How does a small protein take hold of a surface where greasy side chains, which favor burial, sit among charged and polar groups, which need water or a partner? That is the problem posed by the two-component-system connector protein YcgZ from Pantoea, and we approach it with an 83-residue minibinder. All structures here are computed, and each substitution's effect is inferred from the predicted interface rather than measured.

Here is the target: MKQYDPLQNNARCVDNNIAASLQAQEHETLGNLVQEILASGKTLSRKTLCIALLARLDNCEDLLMKQHYENIFPLLLGRQDS

And here is the starting binder: PPPVNLPAALGPRLALTLGEVFVFVVNGGTSPRRIERYAEVLGELTEEQLDGLREAFLPEERPTIDRVVERAKEVARERAAAQ

Modelled complex:
């Protein structure tokens, strides 16, 4: 497996596409949490969504996935603390 | 036993739309065009699922989520009538 060159020029476009793709993945994960709670018969609320998100963080050892889940908390809360 | 129409992971479009709706509602969104677009996708949900979605929101957010949910119910009814 070779690394280099195709990433160099595509990195600018890929970085913009990665940012848009990462935001879409954050929304998709939030939507999957909603679906999971609805399917389980549990009450859907900000509390149950936060609990589900924390459970995913607890079970995750990959730093990129941890950051992915952490980026979803502002979406859930609608406003970050300053 | 009645079938569950919500597997652990729905298609990416529905999940993405659910996440976008959450952000839209929490930020007090008002765009009728966005509500229509979300409702076009959410019309695949049952009324029970849509009512459950509404419960995730704070009282101040209910007018906005209700607009989305009620439009989604209308879309679902229109599609059923067109078939």
């Amino acid at each position: 497996m070779k690394q280099y060159d195709p990433l160099q020029n595509n990195a600018r476009c890929v970085d913009n596409n990665i940012a848009a793709s990462l935001q879409a993945q954050e929304h998709e994960t939030l939507g999957n949490l909603v679906q999971e709670i609805l399917a389980s018969g549990k009450t859907l609320s900000r509390k149950t969504l936060c609990i589900a998100l924390l459970a995913r963080l607890d079970n995750c050892e990959d730093l990129l996935m941890k950051q992915h889940y952490e980026n979803i908390f502002p979406l859930l809360l609608g406003r970050q603390d300053s | 036993p009645p079938p569950v129409n919500l597997p652990a992971a729905l298609g990416p479009r529905l999940a993405l739309t659910l996440g976008e709706v959450f952000v839209f509602v929490v930020n007090g969104g008002t765009s009728p065009r966005r509500i229509e677009r979300y409702a076009e996708v959410l019309g695949e949900l049952t009324e029970e699922q849509l009512d459950g979605l509404r419960e995730a929101f704070l009282p101040e957010e209910r007018p906005t989520i209700d607009r989305v949910v009620e439009r989604a119910k209308e879309v679902a009814r229109e599609r059923a009538a067109a078939q």

The binder's first helix lies across the target, setting Phe22 among the target's Leu30, Arg46, Leu49 and Leu76. Its opening loop reaches target Gln35 and Leu38, and its third helix meets target Leu44. Substitutions are always in the binder, and each candidate is compared with the parent sequence, the best design so far.

We begin with alanine 15 to glycine and glycine 19 to glutamine. The predicted effect is negative. In the parent sequence, both helix positions face target Gly31, with Gly19 also brushing target His27 and Leu30. The candidate has no reliable placement, perhaps because glutamine crowds this close approach.

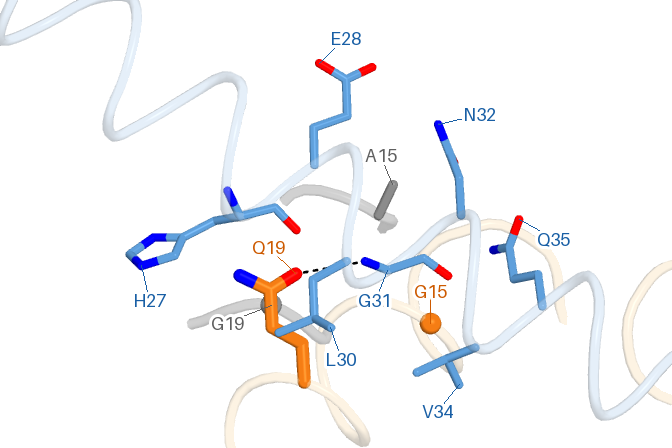
Glycine 19 to glutamine and alanine 15 to glycine, with old side chains gray, new ones orange, and target residues, including His27, Leu30 and Gly31, blue. Throughout, dashed lines are the polar contacts of just the one model drawn; the text counts only contacts that most of the models share.

Next come leucine 6 to valine and glycine 19 to threonine, giving a much poorer predicted binder with no dependable binding geometry. Valine may fall short of target Leu38, which Leu6 touches from the opening loop, while threonine adds bulk where glycine has none.

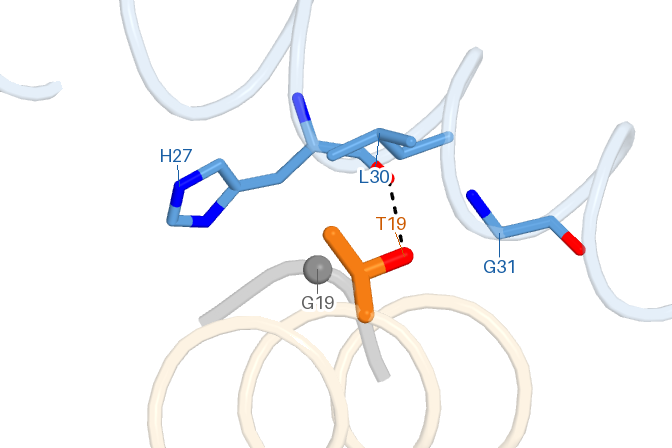
Glycine 19 to threonine beside target His27, Leu30 and Gly31.

Now take valine 26 to methionine, glutamate 55 to isoleucine and phenylalanine 57 to aspartate. The predicted effect is strongly negative. Val26 rests against target Gly78, while Glu55 and Phe57 only graze target Leu44 and Arg46, respectively. The new complex is uncertain, and these modest contacts do not explain the loss.

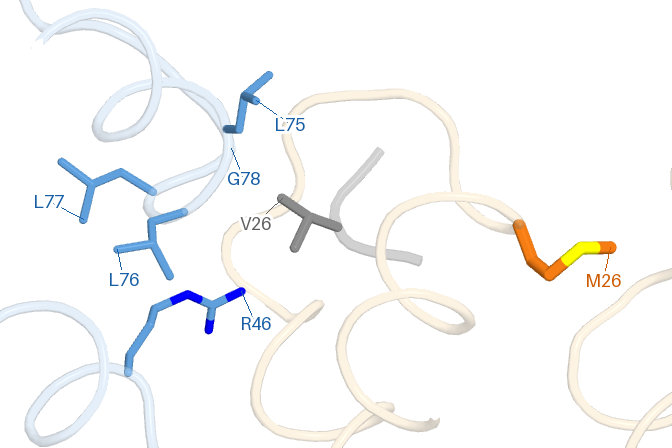
Valine 26 to methionine, overlaid on the parent pose near target Arg46, Leu75 and Gly78.

Combining glycine 19 to isoleucine, glutamate 20 to threonine and leucine 53 to isoleucine yields a far poorer predicted binder. Originally Glu20 contacts target His27, and Leu53 skims target Val34 and Leu44. No convincing arrangement emerges afterward. All three replacements branch next to the backbone, which helices tend to dislike, and position 19 may again be crowded.

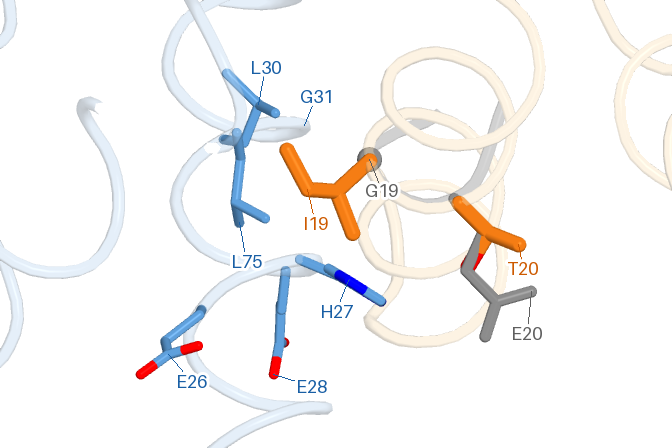
Glycine 19 to isoleucine and glutamate 20 to threonine, overlaid on the parent pose near target His27, Leu30 and Gly31.

For phenylalanine 22 to tyrosine, glutamate 55 to phenylalanine and alanine 56 to valine, the predicted effect is positive. Tyr22 sits among target Leu44, Leu49 and Leu76, hydrogen bonding to the backbone of the last. Val56 touches target Leu38 and Leu44 and pairs its backbone with that of Leu44, while Phe55 finds no lasting contact. The opening loop also gains contacts with target Gly41 and a backbone hydrogen bond from Val4 to target Leu38. These new bonds plausibly help, though no single substitution can take the credit. All three enter the parent sequence.

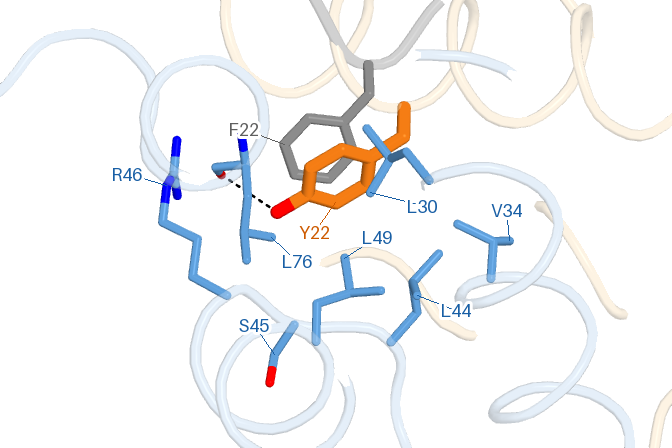
Phenylalanine 22 to tyrosine among target Leu44, Leu49 and Leu76.

With alanine 15 to glycine, leucine 16 to tryptophan and glutamate 61 to arginine, we get a much poorer predicted binder, which cannot be placed reliably. In the parent sequence, Ala15 meets target Glu28, Leu16 meets target Ala24 and His27, and Glu61 has no regular partner. Glycine may loosen the helix, and tryptophan may be too large.

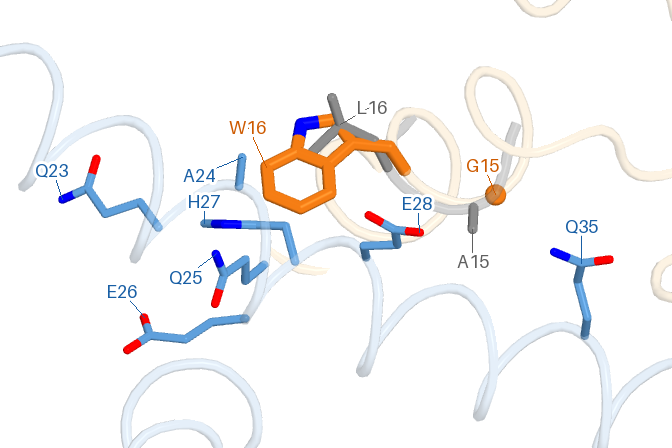
Leucine 16 to tryptophan and alanine 15 to glycine, overlaid on the parent pose near target Ala24, His27 and Glu28.

Consider leucine 16 to valine, tyrosine 22 to phenylalanine and proline 63 to glutamate. The predicted effect is strongly positive. Position 16 shifts from target Ala24 and His27 to Glu28. Phe22 gives up tyrosine's hydrogen bond but keeps its leucine neighbors and adds target Ser45 and Arg46. Binder Val26 and Asn27 also engage that arginine, and the backbone of Pro7 bonds to target Gln35 as binder Leu18 eases away. Glu63 has no steady target contact, so any contribution might come through the fourth helix. This candidate becomes the parent sequence.

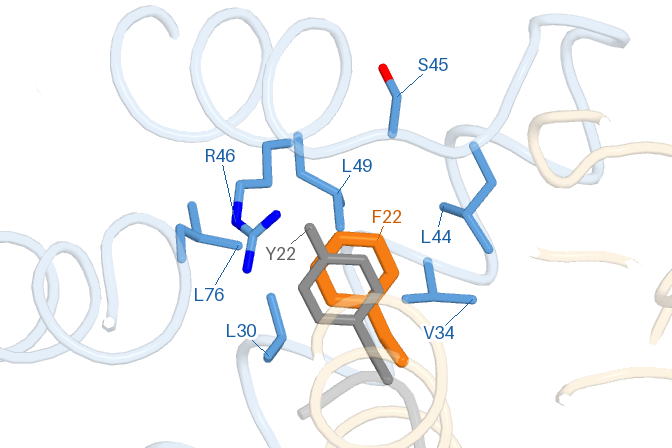
Tyrosine 22 to phenylalanine among target Leu44, Arg46, Leu49 and Leu76.

Proline 7 to phenylalanine, alanine 8 to valine and glutamate 61 to leucine together make a far poorer predicted binder. Beforehand, Pro7 bonds to target Gln35, Ala8 brushes it, and Glu61 grazes target Leu44. Afterward the placement is doubtful, possibly because the loop needs proline's stiffness.

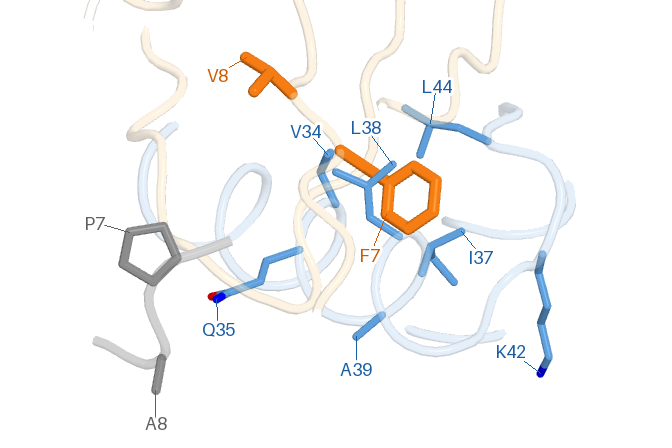
Proline 7 to phenylalanine and alanine 8 to valine, overlaid on the parent pose near target Gln35 and Leu38.

Along the first helix, we have leucine 18 to glutamine, valine 23 to asparagine and asparagine 27 to tyrosine. The predicted effect is sharply negative, with no trustworthy complex. Leu18 lightly touches target Gly31 and Val34, and Val23 skims target His27, Leu30 and Leu75. Polar replacements may suit this largely nonpolar patch badly, and tyrosine may not reproduce Asn27's hydrogen bond to target Arg46.

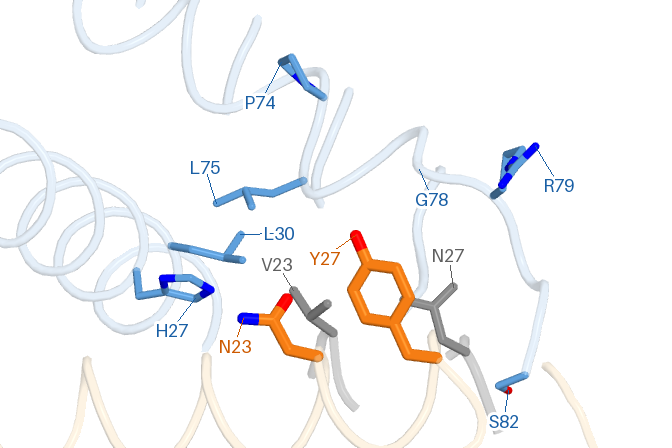
Asparagine 27 to tyrosine and valine 23 to asparagine, overlaid on the parent pose near target Leu30, Leu75 and Gly78.

The candidate carrying alanine 8 to lysine, phenylalanine 22 to tryptophan and asparagine 27 to alanine is a much poorer predicted binder. Lys8 and Trp22 gain hydrogen bonds to the target backbone at Ala39 and Leu76. However, the ring loses target Leu44, positions 26 and 27 release target Arg46, and Pro7 loses its bond to target Gln35. Apparently the new bonds cannot compensate.

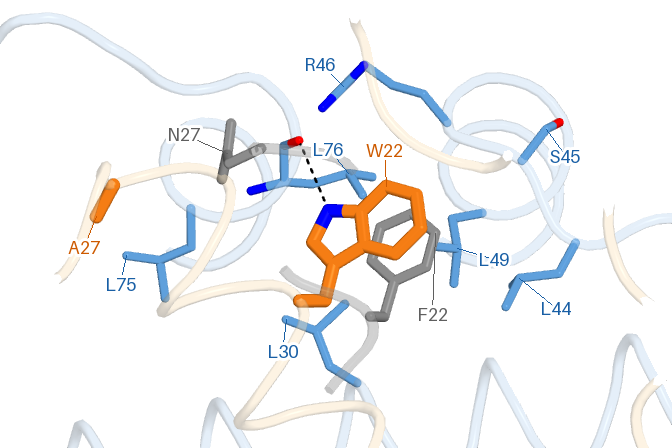
Phenylalanine 22 to tryptophan and asparagine 27 to alanine near target Leu44, Arg46 and Leu76.

Valine 16 to methionine with glycine 28 to threonine has a large negative predicted effect. Met16 keeps target Glu28 and adds Gly31, while position 28 loses only a faint touch on target Ser82. The contacts leave this unexplained, though the loop after the helix may need glycine's flexibility.

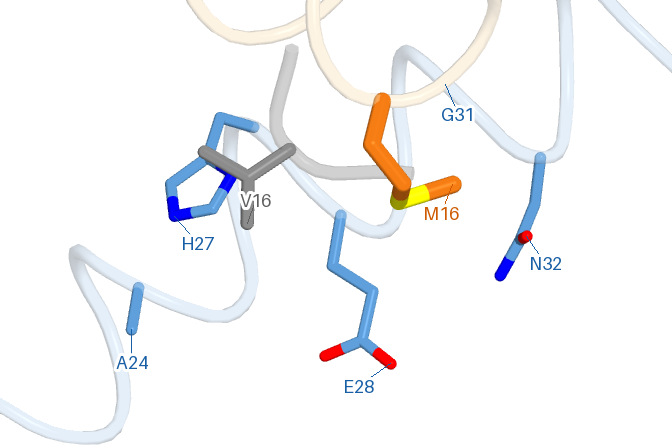
Valine 16 to methionine near target Glu28 and Gly31.

Pair proline 3 to valine with glycine 28 to methionine, and the result is a far poorer predicted binder. Position 3 trades its contact with target Gly41 for a glancing one with Leu38, and Met28 finds no stable partner. That fits a structural role for binder Gly28 without isolating it.

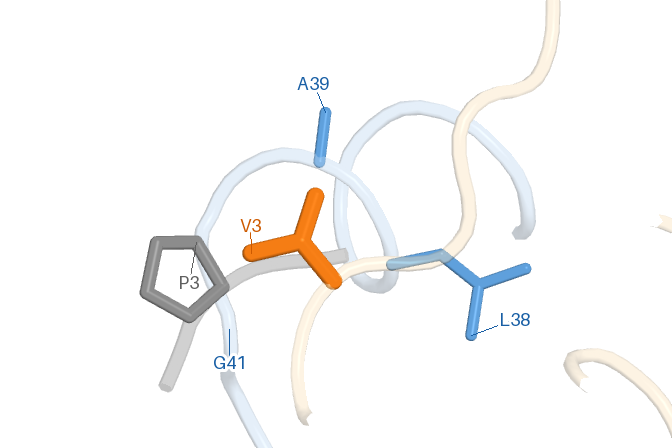
Proline 3 to valine near target Leu38, Ala39 and Gly41.

For leucine 6 to valine, glutamate 20 to lysine and phenylalanine 22 to glutamine, the predicted effect is heavily negative. These shorten the side chain against target Leu38, reverse the charge beside target His27, and replace the ring among the target's leucines with an amide. Any of them could account for the unsettled complex.

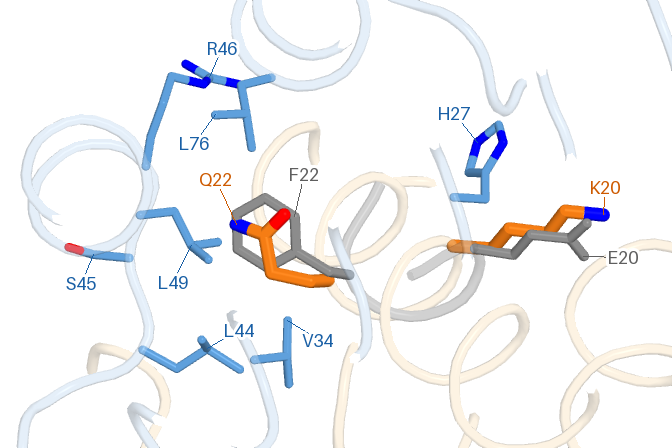
Phenylalanine 22 to glutamine and glutamate 20 to lysine near target His27, Leu44 and Leu49.

We turn to leucine 6 to isoleucine, proline 7 to asparagine and glutamate 20 to proline. This is a much poorer predicted binder. The original residues contact target Leu38, Gln35 and His27, respectively, whereas their replacements cannot be located with confidence. Proline lacks a backbone amide hydrogen and may disrupt the first helix.

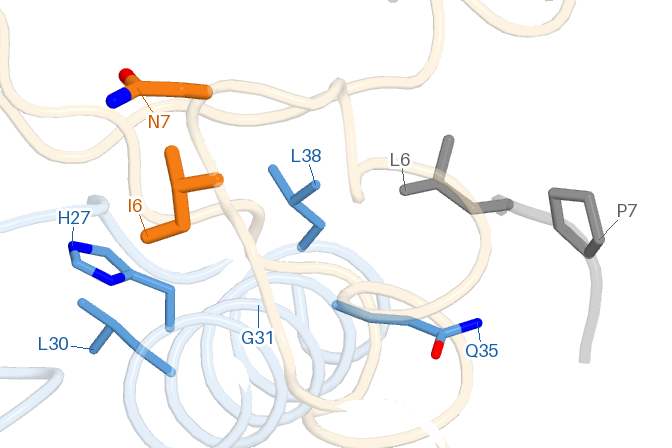
Leucine 6 to isoleucine and proline 7 to asparagine, overlaid on the parent pose near target Gln35 and Leu38.

Proline 1 to asparagine with valine 56 to alanine gives a better predicted binder. Asn1 stays against target Gly41 and adds a hydrogen bond between their backbones. Ala56 lets go of target Leu38 but retains both packing and backbone pairing with Leu44. Elsewhere, Val4 gains a backbone bond to target Ala39, Phe22 exchanges target Arg46 for Val34, and Leu18 takes over target Gln35 from binder Pro7 and Leu10. Fuller backbone pairing may explain the gain, and both substitutions join the parent sequence.

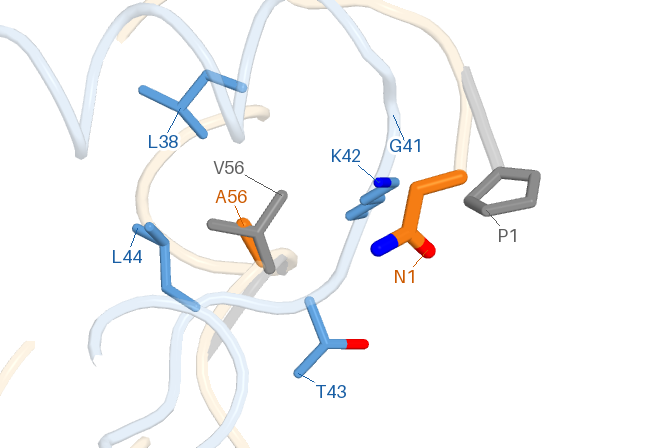
Valine 56 to alanine and proline 1 to asparagine near target Leu38, Gly41 and Leu44.

Now take proline 2 to serine, leucine 18 to alanine and phenylalanine 22 to aspartate. The predicted effect is strongly negative, leaving no credible placement. Pro2 only skims target Leu38 and Gly41, but Leu18 rests on target Gln35, and Phe22 fills a hydrophobic pocket, where burying aspartate's charge would probably be costly.

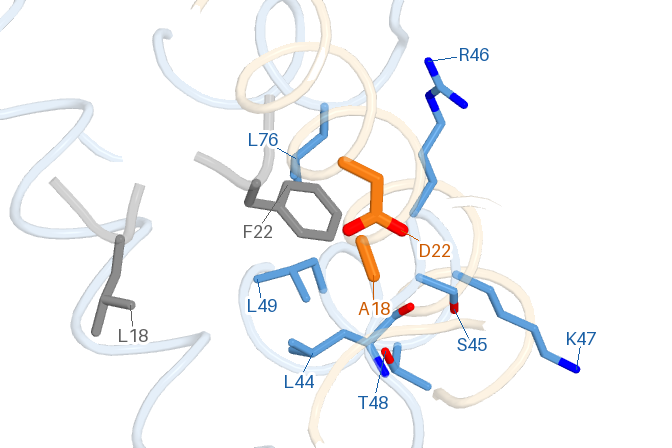
Phenylalanine 22 to aspartate and leucine 18 to alanine, overlaid on the parent pose near target Leu44, Leu49 and Leu76.

From valine 4 to phenylalanine and proline 12 to glycine comes a far poorer predicted binder. Position 12 still grazes target Glu28, but position 4 loses its backbone bonds to target Leu38 and Ala39. The binder shifts, with its Asn1 and Leu6 losing their contacts while Leu14 and Ala15 gain others. The bulky ring may keep the loop from lying against the target.

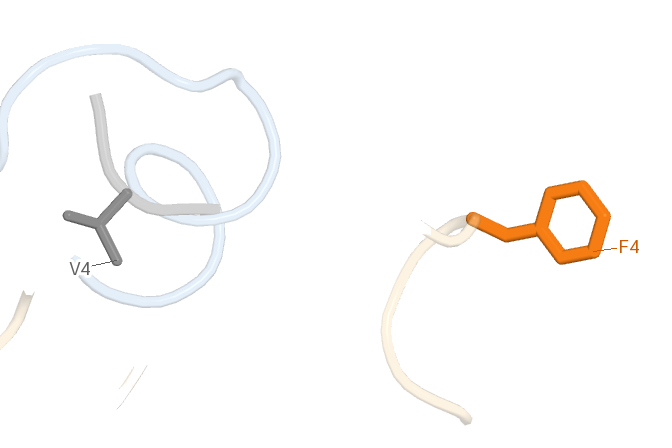
Valine 4 to phenylalanine, with the parent binder overlaid on the new pose and no target residue close enough to draw.

With glycine 19 to glutamine and phenylalanine 22 to glutamine, the predicted effect is severely negative, and the binding geometry is unresolved. One substitution adds bulk facing target His27, Leu30 and Gly31, and the other removes the ring from the pocket. Crowding and lost hydrophobic burial are both plausible.

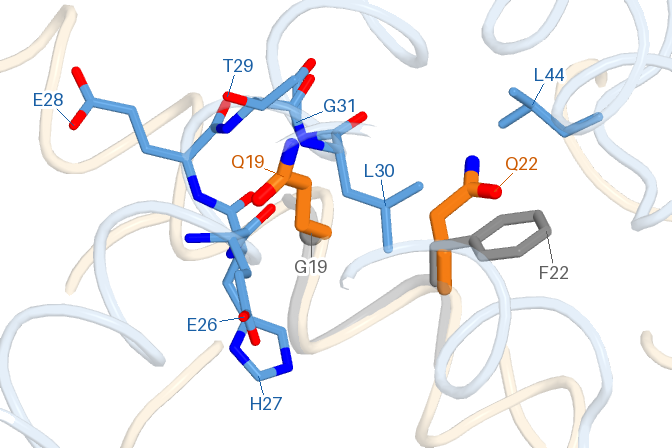
Phenylalanine 22 to glutamine and glycine 19 to glutamine, overlaid on the parent pose near target His27, Leu30, Gly31 and Leu44.

The best design overall, a far better predicted binder than the start, is this: NPPVNLPAALGPRLAVTLGEVFVFVVNGGTSPRRIERYAEVLGELTEEQLDGLRFAFLPEERETIDRVVERAKEVARERAAAQ

It carries proline 1 to asparagine, leucine 16 to valine, glutamate 55 to phenylalanine and proline 63 to glutamate, and its interface is predicted with confidence.

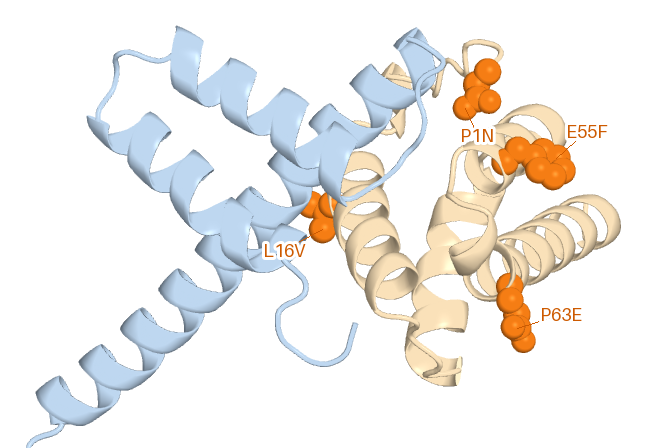
The final complex, with the target pale blue, the binder pale orange, and side chains that differ from the start as orange spheres.

So what does YcgZ want? Since the substitutions come in groups, the lessons for single positions are inferences. The predictions favor an aromatic ring at binder position 22, among target Val34, Leu44, Leu49 and Leu76, with phenylalanine in the best design and tyrosine tolerated. Around it, they favor compact Ala15 and Val16 against target Glu28, glycine at 19, Glu20 beside target His27, nonpolar side chains at 18 and 23, and Val26 and Asn27 at target Arg46. They also favor backbone pairing, from Asn1 and Val4 to the target's Leu38 to Gly41 stretch, supported by binder Leu6, and from a small residue at 56 to target Leu44. They argue against polar amides or charge at binder position 22, bulk at 4 or 19, proline in the middle of the first helix, and replacing the binder's Pro7 or Gly28.